# Editing a nanobody against peroxiredoxin OsmC

Target, peroxiredoxin OsmC: MKFTRNANANWKGTGMEGKGTITTQSTTLNKAQLSFKTRFAEGVGTNPEELVAAAHAGCFTMQLSFLLSEAGFVPEDLNTIAKVTFEDGTITLITLELTGVVPGITTEDFEKTAQKAKEICPISKLLNTEIALNVSLLS

Starting nanobody (VHH): QVQLQESGGGLVQAGGSLRLSCAVSGIIFSTYIMYWYRQAPGKQRELVAIIGTRGGTEYADSAKGRFTISRDNTKNTVYLQMDNLKPEDTAVYYCNAELKDRKYWGQGTQVTVSS

The predicted pose of the binder on its target:
């Protein structure tokens, strides 16, 4: 199966004082504000680092739901926080913090399944950044 | 045989400091992501800090600004410097080493913070 997903960015003005937007194909982001302040300071809008975090969290969580279904479990809740750590012009670490409510699964099996999801999800495979995983099972 | 051995725990008064160490053998230490976790009686184990193989670090909110994780690949050791300790930091502290699907745990070291 092959498909393409699009996004566009527009920018006007200088890097420090200019204004930009990001639009995704679905228009879930529709001229979302992008600026120096939204990336490096406190501004209302989005930034590349949080968009990478959103993509990774979504990819990992969906991959995990498929693996759990394959193993015969139906998760009641999967919540993933992805933290993209930016230091001195580089992303140095992405941490995936997973909390799950998955009736009937053992902690050991949940951890193994989450580790597999981290390894095989397409965004993990795309990234050259080190990826850490923290897993909590509430039930 | 892989061995992770924590040390440096003990009893300390609130506001004090401790430095935990975890000596690692039986693996190529420099290739493993290292974690510190803690578990208080009757509570779930919780993440404290992470250090990657390339030096990236991350902290739980409860540890930010007070705790510092570091590693010395020449000594195969990961450290947790804990400053301004509070009674709620009382727990057994565990190190954990991860490479892909390989995970190894230490036996833990007790930290007790008295008021």
């Amino acid at each position: 199966m092959k498909f393409t997903r699009n996004a566009n960015a527009n920018w006007k003005g200088t890097g420090m004082e200019g204004k930009g937007t990001i639009t995704t194909q679905s228009t879930t982001l529709n001229k979302a504000q992008l600026s120096f302040k939204t990336r490096f300071a406190e501004g209302v809008g989005t930034n590349p680092e949080e968009l990478v975090a959103a993509a990774h969290a979504g990819c990992f969580t969906m991959q995990l739901s498929f693996l759990l279904s394959e193993a015969g479990f139906v998760p009641e809740d999967l919540n993933t926080i992805a933290k993209v750590t930016f230091e001195d012009g580089t992303i140095t670490l992405i941490t995936l913090e997973l909390t799950g409510v998955v009736p009937g699964i053992t902690t050991e099996d949940f951890e193994k399944t989450a580790q597999k999801a981290k390894e095989i999800c397409p965004i993990s495979k795309l990234l050259n950044t080190e990826i850490a995983l923290n897993v909590s099972l509430l039930s | 045989q892989v061995q992770l051995q924590e040390s440096g725990g003990g009893l300390v008064q609130a506001g004090g400091s401790l430095r935990l160490s975890c000596a690692v053998s039986g693996i190529i230490f420099s290739t493993y992501i290292m974690y510190w976790y803690r578990q208080a009686p009757g509570k779930q184990r919780e993440l404290v800090a992470i250090i990657g193989t390339r030096g990236g670090t991350e902290y739980a909110d409860s540890a930010k600004g007070r705790f510092t994780i570091s590693r010395d690949n020449t000594k195969n050791t990961v450290y947790l410097q804990m400053d301004n300790l509070k009674p709620e930091d009382t727990a057994v502290y565990y190190c954990n080493a991860e490479l892909k699907d390989r995970k190894y745990w230490g036996q833990g070291t007790q930290v007790t913070v008295s008021s």

The site comprised OsmC strand residues within K83–E97 and I131–L137, the loop residue E130, and a charged helix spanning E111–I120. The binder's CDR1 and framework lay against target A132–N134, its CDR2 reached from target K83 to E130, and its CDR3 faced the helix. Residues are numbered sequentially along each chain, without an antibody numbering scheme.

All structures and binding effects here were inferred by computation rather than observed. Each step edited the best design so far, called the baseline, and was compared with it.

## Step 1: R54V and E58V

With R54V and E58V in place, predicted binding fell sharply. In CDR2, R54 had hydrogen-bonded to the backbone of target N128, and E58 had formed a salt bridge with target K83. A valine side chain can do neither. The variant could not be placed reliably on OsmC, and neither edit was kept.

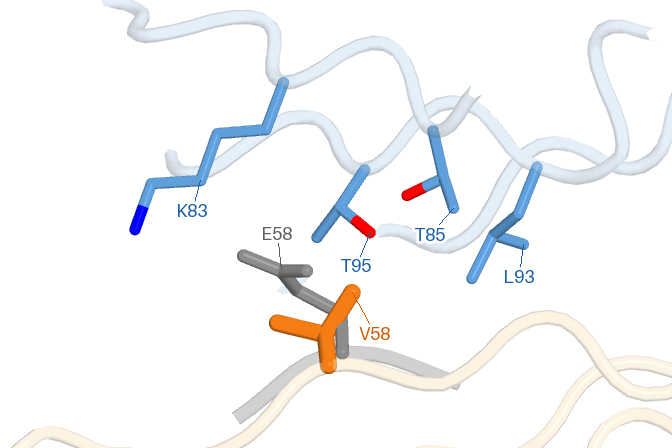
E58V near target K83, T85, L93 and T95, with the old side chain gray, the new one orange and target residues blue. These views use one predicted model apiece and draw its polar contacts as dashes; some don't hold up in repeat predictions, and the text doesn't count them.

## Step 2: G56K, Y59S and K103H

Bearing G56K, Y59S and K103H, the binder was predicted to bind much less strongly. The original residues had only grazed the target: G56 near E87, T92 and L93, Y59 near K83, and K103 near Q115. Such slight contacts did not explain the loss, and no dependable complex emerged. The baseline stood.

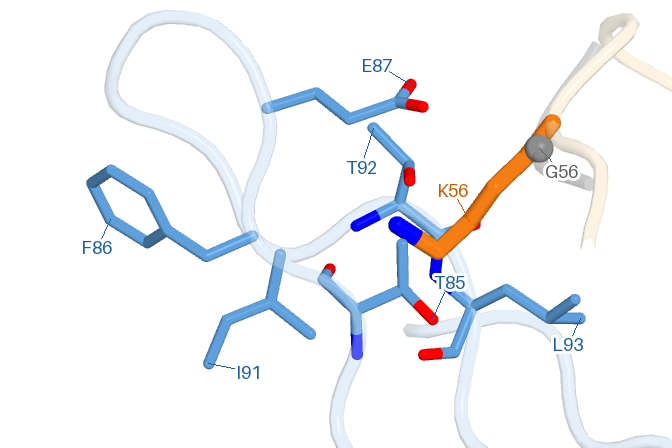
G56K overlaid on the baseline pose, near target E87, T92 and L93.

## Step 3: Y35F and G52S

Computed affinity following Y35F and G52S turned out far lower. Y35 in CDR1 had rested on target A132 and hydrogen-bonded to the L133 backbone, while G52 in CDR2 had brushed target E130. Phenylalanine retains the ring but lacks the hydroxyl, so losing that bond was a plausible cause, although the serine may have contributed. Both edits were dropped.

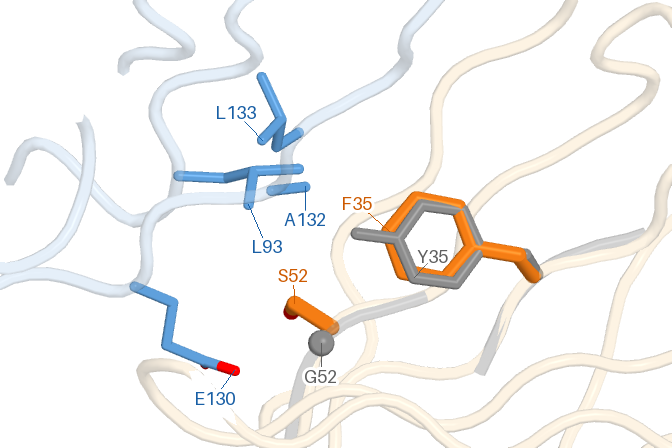
Y35F and G52S beside target L93, E130, A132 and L133.

## Step 4: G52A

G52A within CDR2 had a roughly neutral influence on predicted binding. The new methyl group settled against target E130, and binder R54 gained a backbone hydrogen bond to that residue. In exchange, binder I33 lost its contact with E130, and R54 its bond to target N128. Gains and losses appeared to cancel, and the baseline kept its glycine.

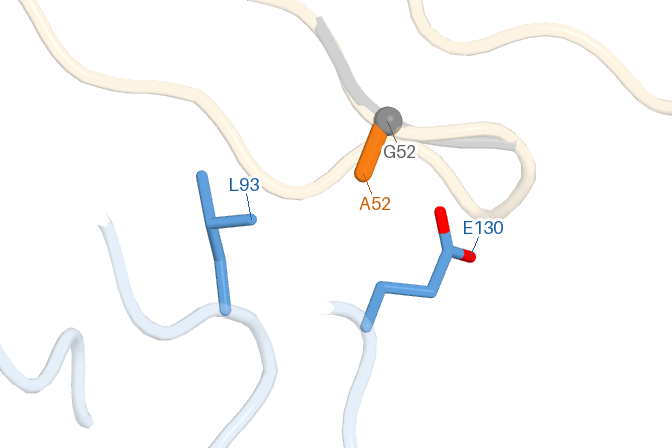
G52A beside target L93 and E130.

## Step 5: R54H and E58V

The modelled effect of R54H and E58V on binding was strongly negative. Histidine kept position 54 polar, yet the design fared as in step 1 and was discarded. The shared loss of the salt bridge to target K83 was one possible reason, but both variants also lacked the arginine that had reached target N128.

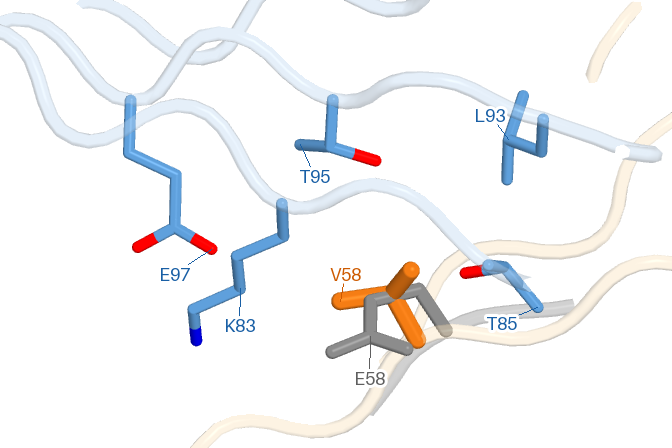
E58V among target K83, T85, L93, T95 and E97.

## Step 6: Y35F and G52D

In the variant with Y35F and G52D, the predicted interaction was greatly weakened. The hydroxyl that bonded to target L133 was again missing, and aspartate probably brought a negative charge close to target E130. Without a trustworthy structure, both explanations remained inferences. The baseline was unchanged.

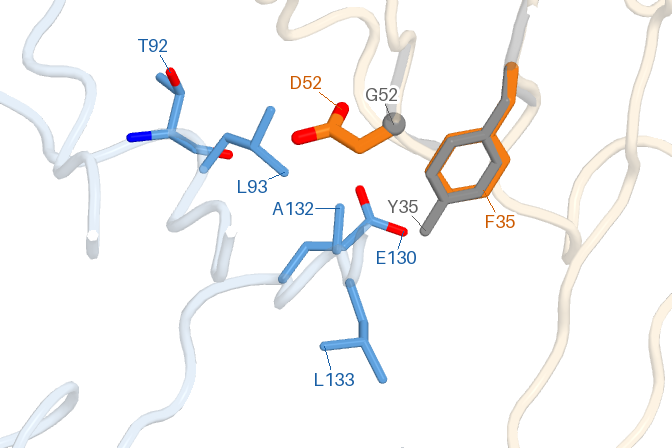
Y35F and G52D overlaid on the baseline pose, near target E130, A132 and L133.

## Step 7: G56S and D101R

With G56S and D101R in place, predicted binding rose. Where glycine had hardly reached the target, S56 hydrogen-bonded to E87 and T92 and nestled against T92 and L93. In CDR3, D101 had made a backbone hydrogen bond to target E119 while holding a like charge beside it. R101 instead formed a salt bridge with E119 and lay against it and target K116.

Elsewhere, binder R45 lost its salt bridge to target E111, and binder R54 its bond to target N128. The new hydrogen bonds, the better charge match, or both may have outweighed these losses. This variant became the baseline.

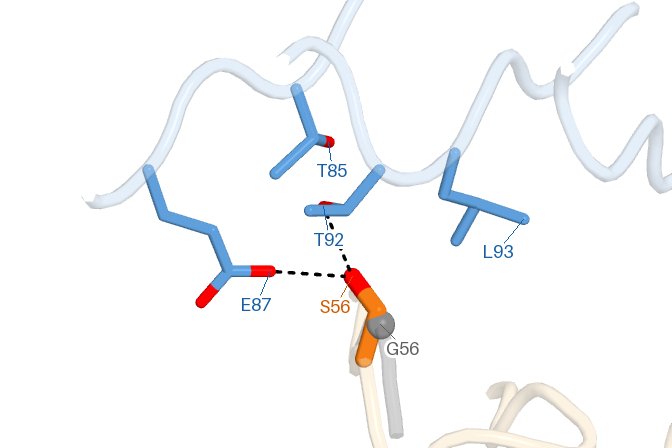
G56S beside target T85, E87, T92 and L93.

## Step 8: I33R

Bearing I33R, the binder was expected to bind far less strongly. I33 in CDR1 had fitted against target E130 and A132. Arginine might in principle pair with the glutamate, but no credible binding mode resulted, suggesting that this spot suited a compact hydrophobic group better than a long charged one. Isoleucine stayed.

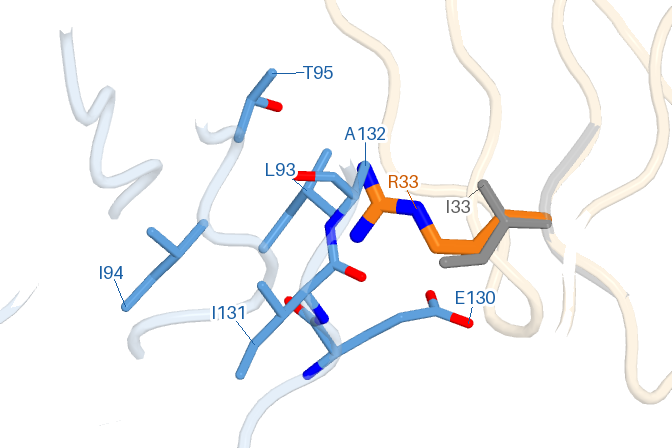
I33R overlaid on the baseline pose, near target L93, T95, E130 and A132.

## Step 9: Y35F, S56E and E58Y

Predicted affinity following Y35F, S56E and E58Y turned out much lower. The edits removed the hydroxyl bonded to target L133, the serine bonded to target E87 and T92, and the charge paired with target K83. The new glutamate may also have repelled E87. These effects could not be separated, and the variant was set aside.

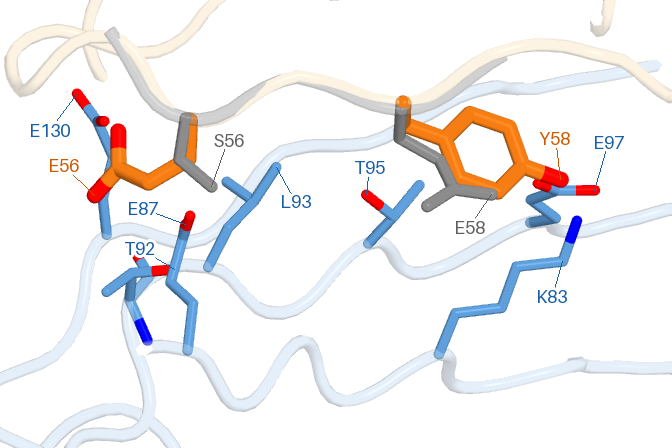
E58Y and S56E overlaid on the baseline pose, near target K83, E87, T92 and T95.

## Step 10: Y35F, G52D and E58S

Together, Y35F, G52D and E58S strongly disfavored modelled binding. The pair from step 6 returned with its likely costs at target L133 and E130, now joined by a serine unable to keep the salt bridge to target K83. The binder's position became uncertain, and the baseline held.

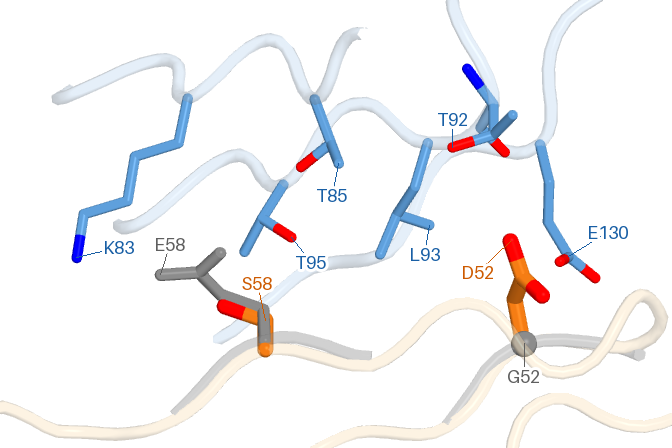
E58S and G52D overlaid on the baseline pose, near target K83, L93, T95 and E130.

## Step 11: K103R

The effect of K103R on predicted binding was positive. In the baseline, this CDR3 lysine had leaned on target E111 and Q115, forming a salt bridge with E111. Arginine instead hydrogen-bonded to Q115 and the backbone of target L133. The charge was unchanged, so the benefit may have come from its broad guanidinium group linking helix and strand.

Nearby, binder E98 came to rest on Q115, and binder K100 regained a backbone hydrogen bond to it. Less favorably, E98 sat near the like charge of target E119, and binder R101 lost its salt bridge. R103 was carried forward.

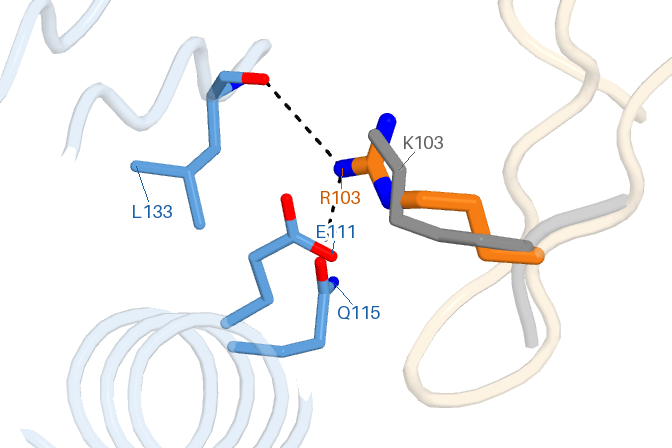
K103R beside target E111, Q115 and L133.

## Step 12: Y35V and R103A

In the variant with Y35V and R103A, the computed interaction was severely weakened. Both original side chains had hydrogen-bonded to the backbone of target L133, with Y35 also covering A132 and R103 reaching Q115. The short nonpolar replacements could not supply those bonds, which probably left the strand poorly held. Neither was kept.

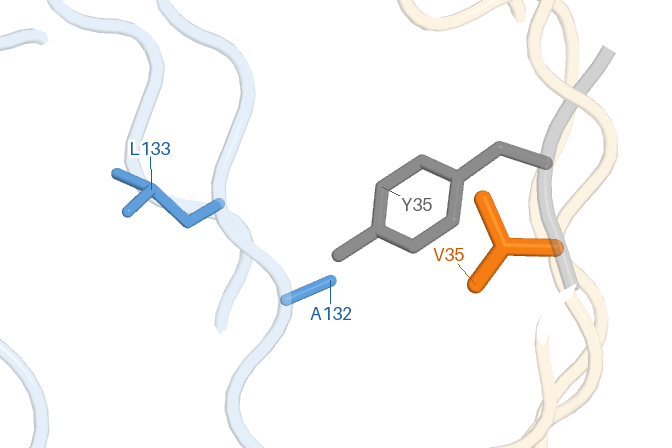
Y35V beside target A132 and L133.

## Step 13: G52L and S56W

With G52L and S56W in place, modelled binding fell steeply. Both edits put bulk where CDR2 had carried small residues, and tryptophan removed the hydroxyl that suited target E87 and T92. Crowding there or beside target E130 was plausible, though the complex was too uncertain to show it. The baseline remained.

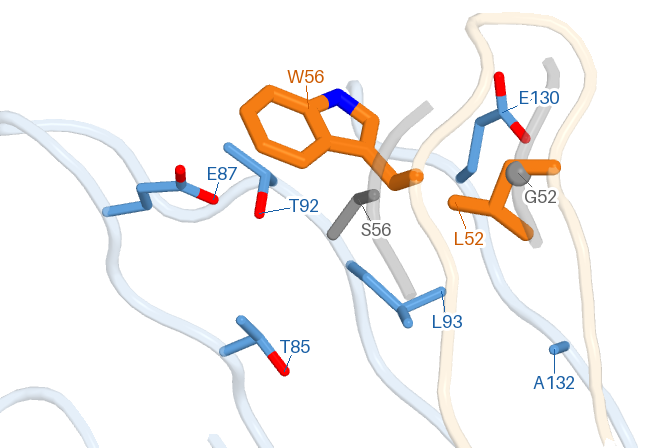
S56W and G52L among target E87, T92, L93 and E130.

## Step 14: G52E, K100R and R103F

Bearing G52E, K100R and R103F, the binder was predicted to bind much more weakly. Glutamate risked repulsion from target E130, and phenylalanine could not reproduce the hydrogen bonds of R103 to target Q115 and L133. K100R preserved a positive charge beside target E119, but its own effect was hidden among the others. The variant was rejected.

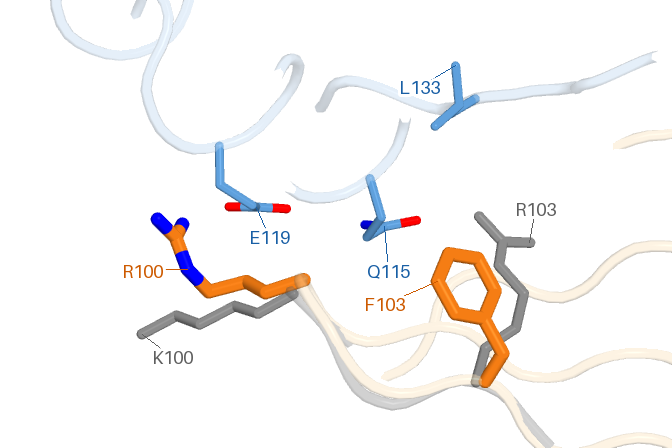
R103F and K100R overlaid on the baseline pose, near target Q115, E119 and L133.

## Step 15: I33T, G52Q and S56T

Expected affinity following I33T, G52Q and S56T turned out far lower. T33 offered less hydrophobic surface to target E130 and A132, while Q52 needed more room than glycine. T56 retained a hydroxyl for target E87 and T92 but added a methyl group. Any of these could have disturbed the fit, and none was retained.

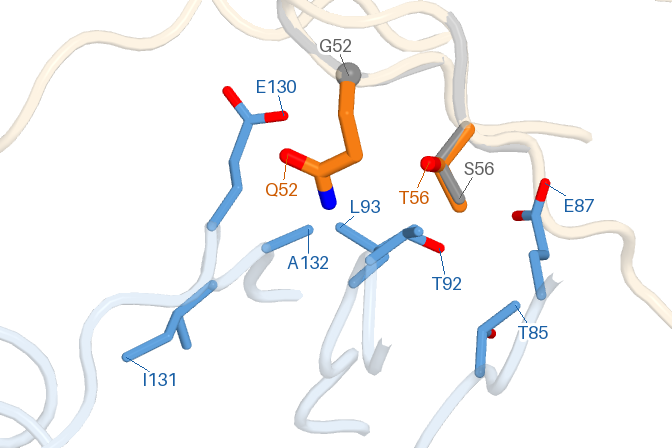
S56T and G52Q overlaid on the baseline pose, near target E87, T92, L93 and E130.

## Step 16: E58Q, K100R and R101Y

E58Q, K100R and R101Y within the binding loops favored predicted binding. E58 had paired with target K83 but also lain near the negative charge of target E97. Neutral Q58 gave up the salt bridge, hydrogen-bonded to target T85, T95 and the K83 backbone, and touched L93.

At the helix, R100 kept the backbone hydrogen bond to target Q115 and added a salt bridge to E119. Y101 lay against target K116 and E119, where R101 had met Q115 and K116, and binder E98 lost its packing against Q115. Either region could have supplied the gain, and all three edits entered the baseline.

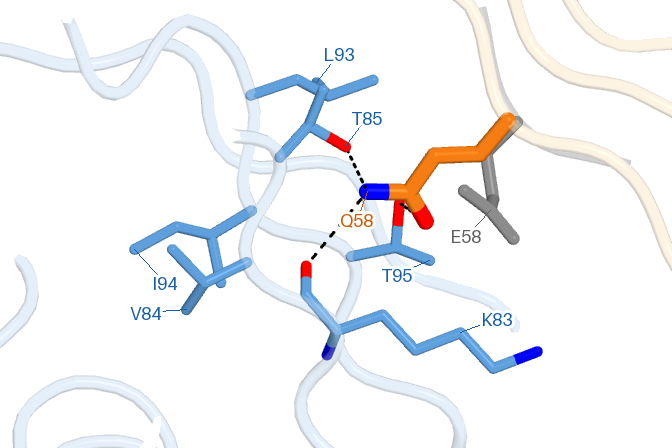
E58Q among target K83, T85, L93 and T95.

## Step 17: I50H

The computed effect of I50H on binding was strongly negative. I50 in CDR2 had sat against target T95 and A132. Histidine kept those contacts, reached target L93 and hydrogen-bonded to T95. However, binder Q58 lost its contact with L93 and its bonds to T95 and the K83 backbone. Histidine seemed to compete with its neighbor for the same surface, and it was not kept.

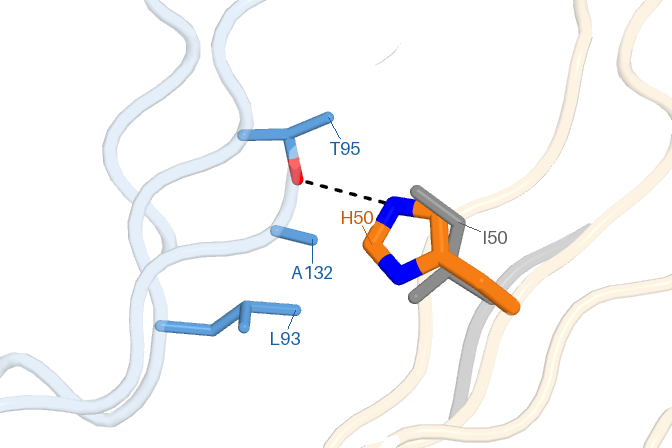
I50H beside target L93, T95 and A132.

## The final design and what OsmC wants

The best design came from step 16. It carried G56S, E58Q, K100R, D101Y and K103R and was predicted to bind far better than the start, with moderate confidence in its modelled interface.

Final sequence: QVQLQESGGGLVQAGGSLRLSCAVSGIIFSTYIMYWYRQAPGKQRELVAIIGTRGSTQYADSAKGRFTISRDNTKNTVYLQMDNLKPEDTAVYYCNAELRYRRYWGQGTQVTVSS

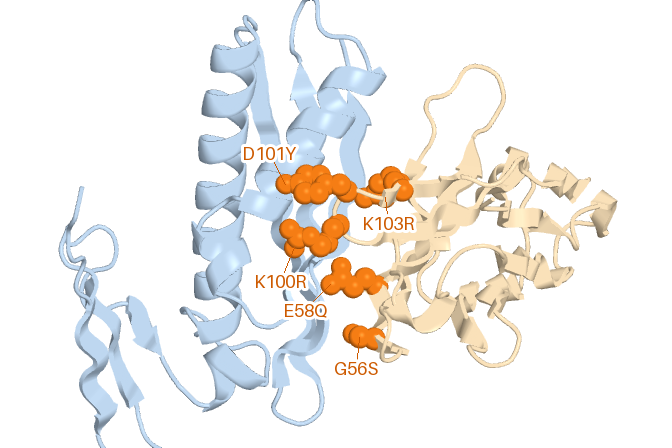
The final complex, with the target pale blue, the binder pale orange and side chains that differ from the start as orange spheres.

The predictions favored compact hydrophobic residues at binder positions 33 and 50, around target A132, and a tyrosine at 35 bonded to the L133 backbone. Every variant lacking Y35 fared badly, although each carried other edits. In CDR2, they favored glycine or alanine at 52, a small serine at 56 for target E87 and T92, and a neutral glutamine at 58 for target T85, T95 and the K83 backbone.

Against the target helix, the preferred combination was R100 paired with E119, Y101 lying over K116 and E119, and R103 bonded to Q115. Of the retained edits, only K103R was tested alone. Binder Y37, Q44, R45, L47, T53 and E98 also contacted the target but were never varied.

The clearest things to avoid were arginine at 33 and histidine at 50, the latter showing that new contacts can come at a neighbor's expense. Combined edits also argued, less directly, against bulky or acidic residues at 52 and 56 and nonpolar residues at 58 and 103.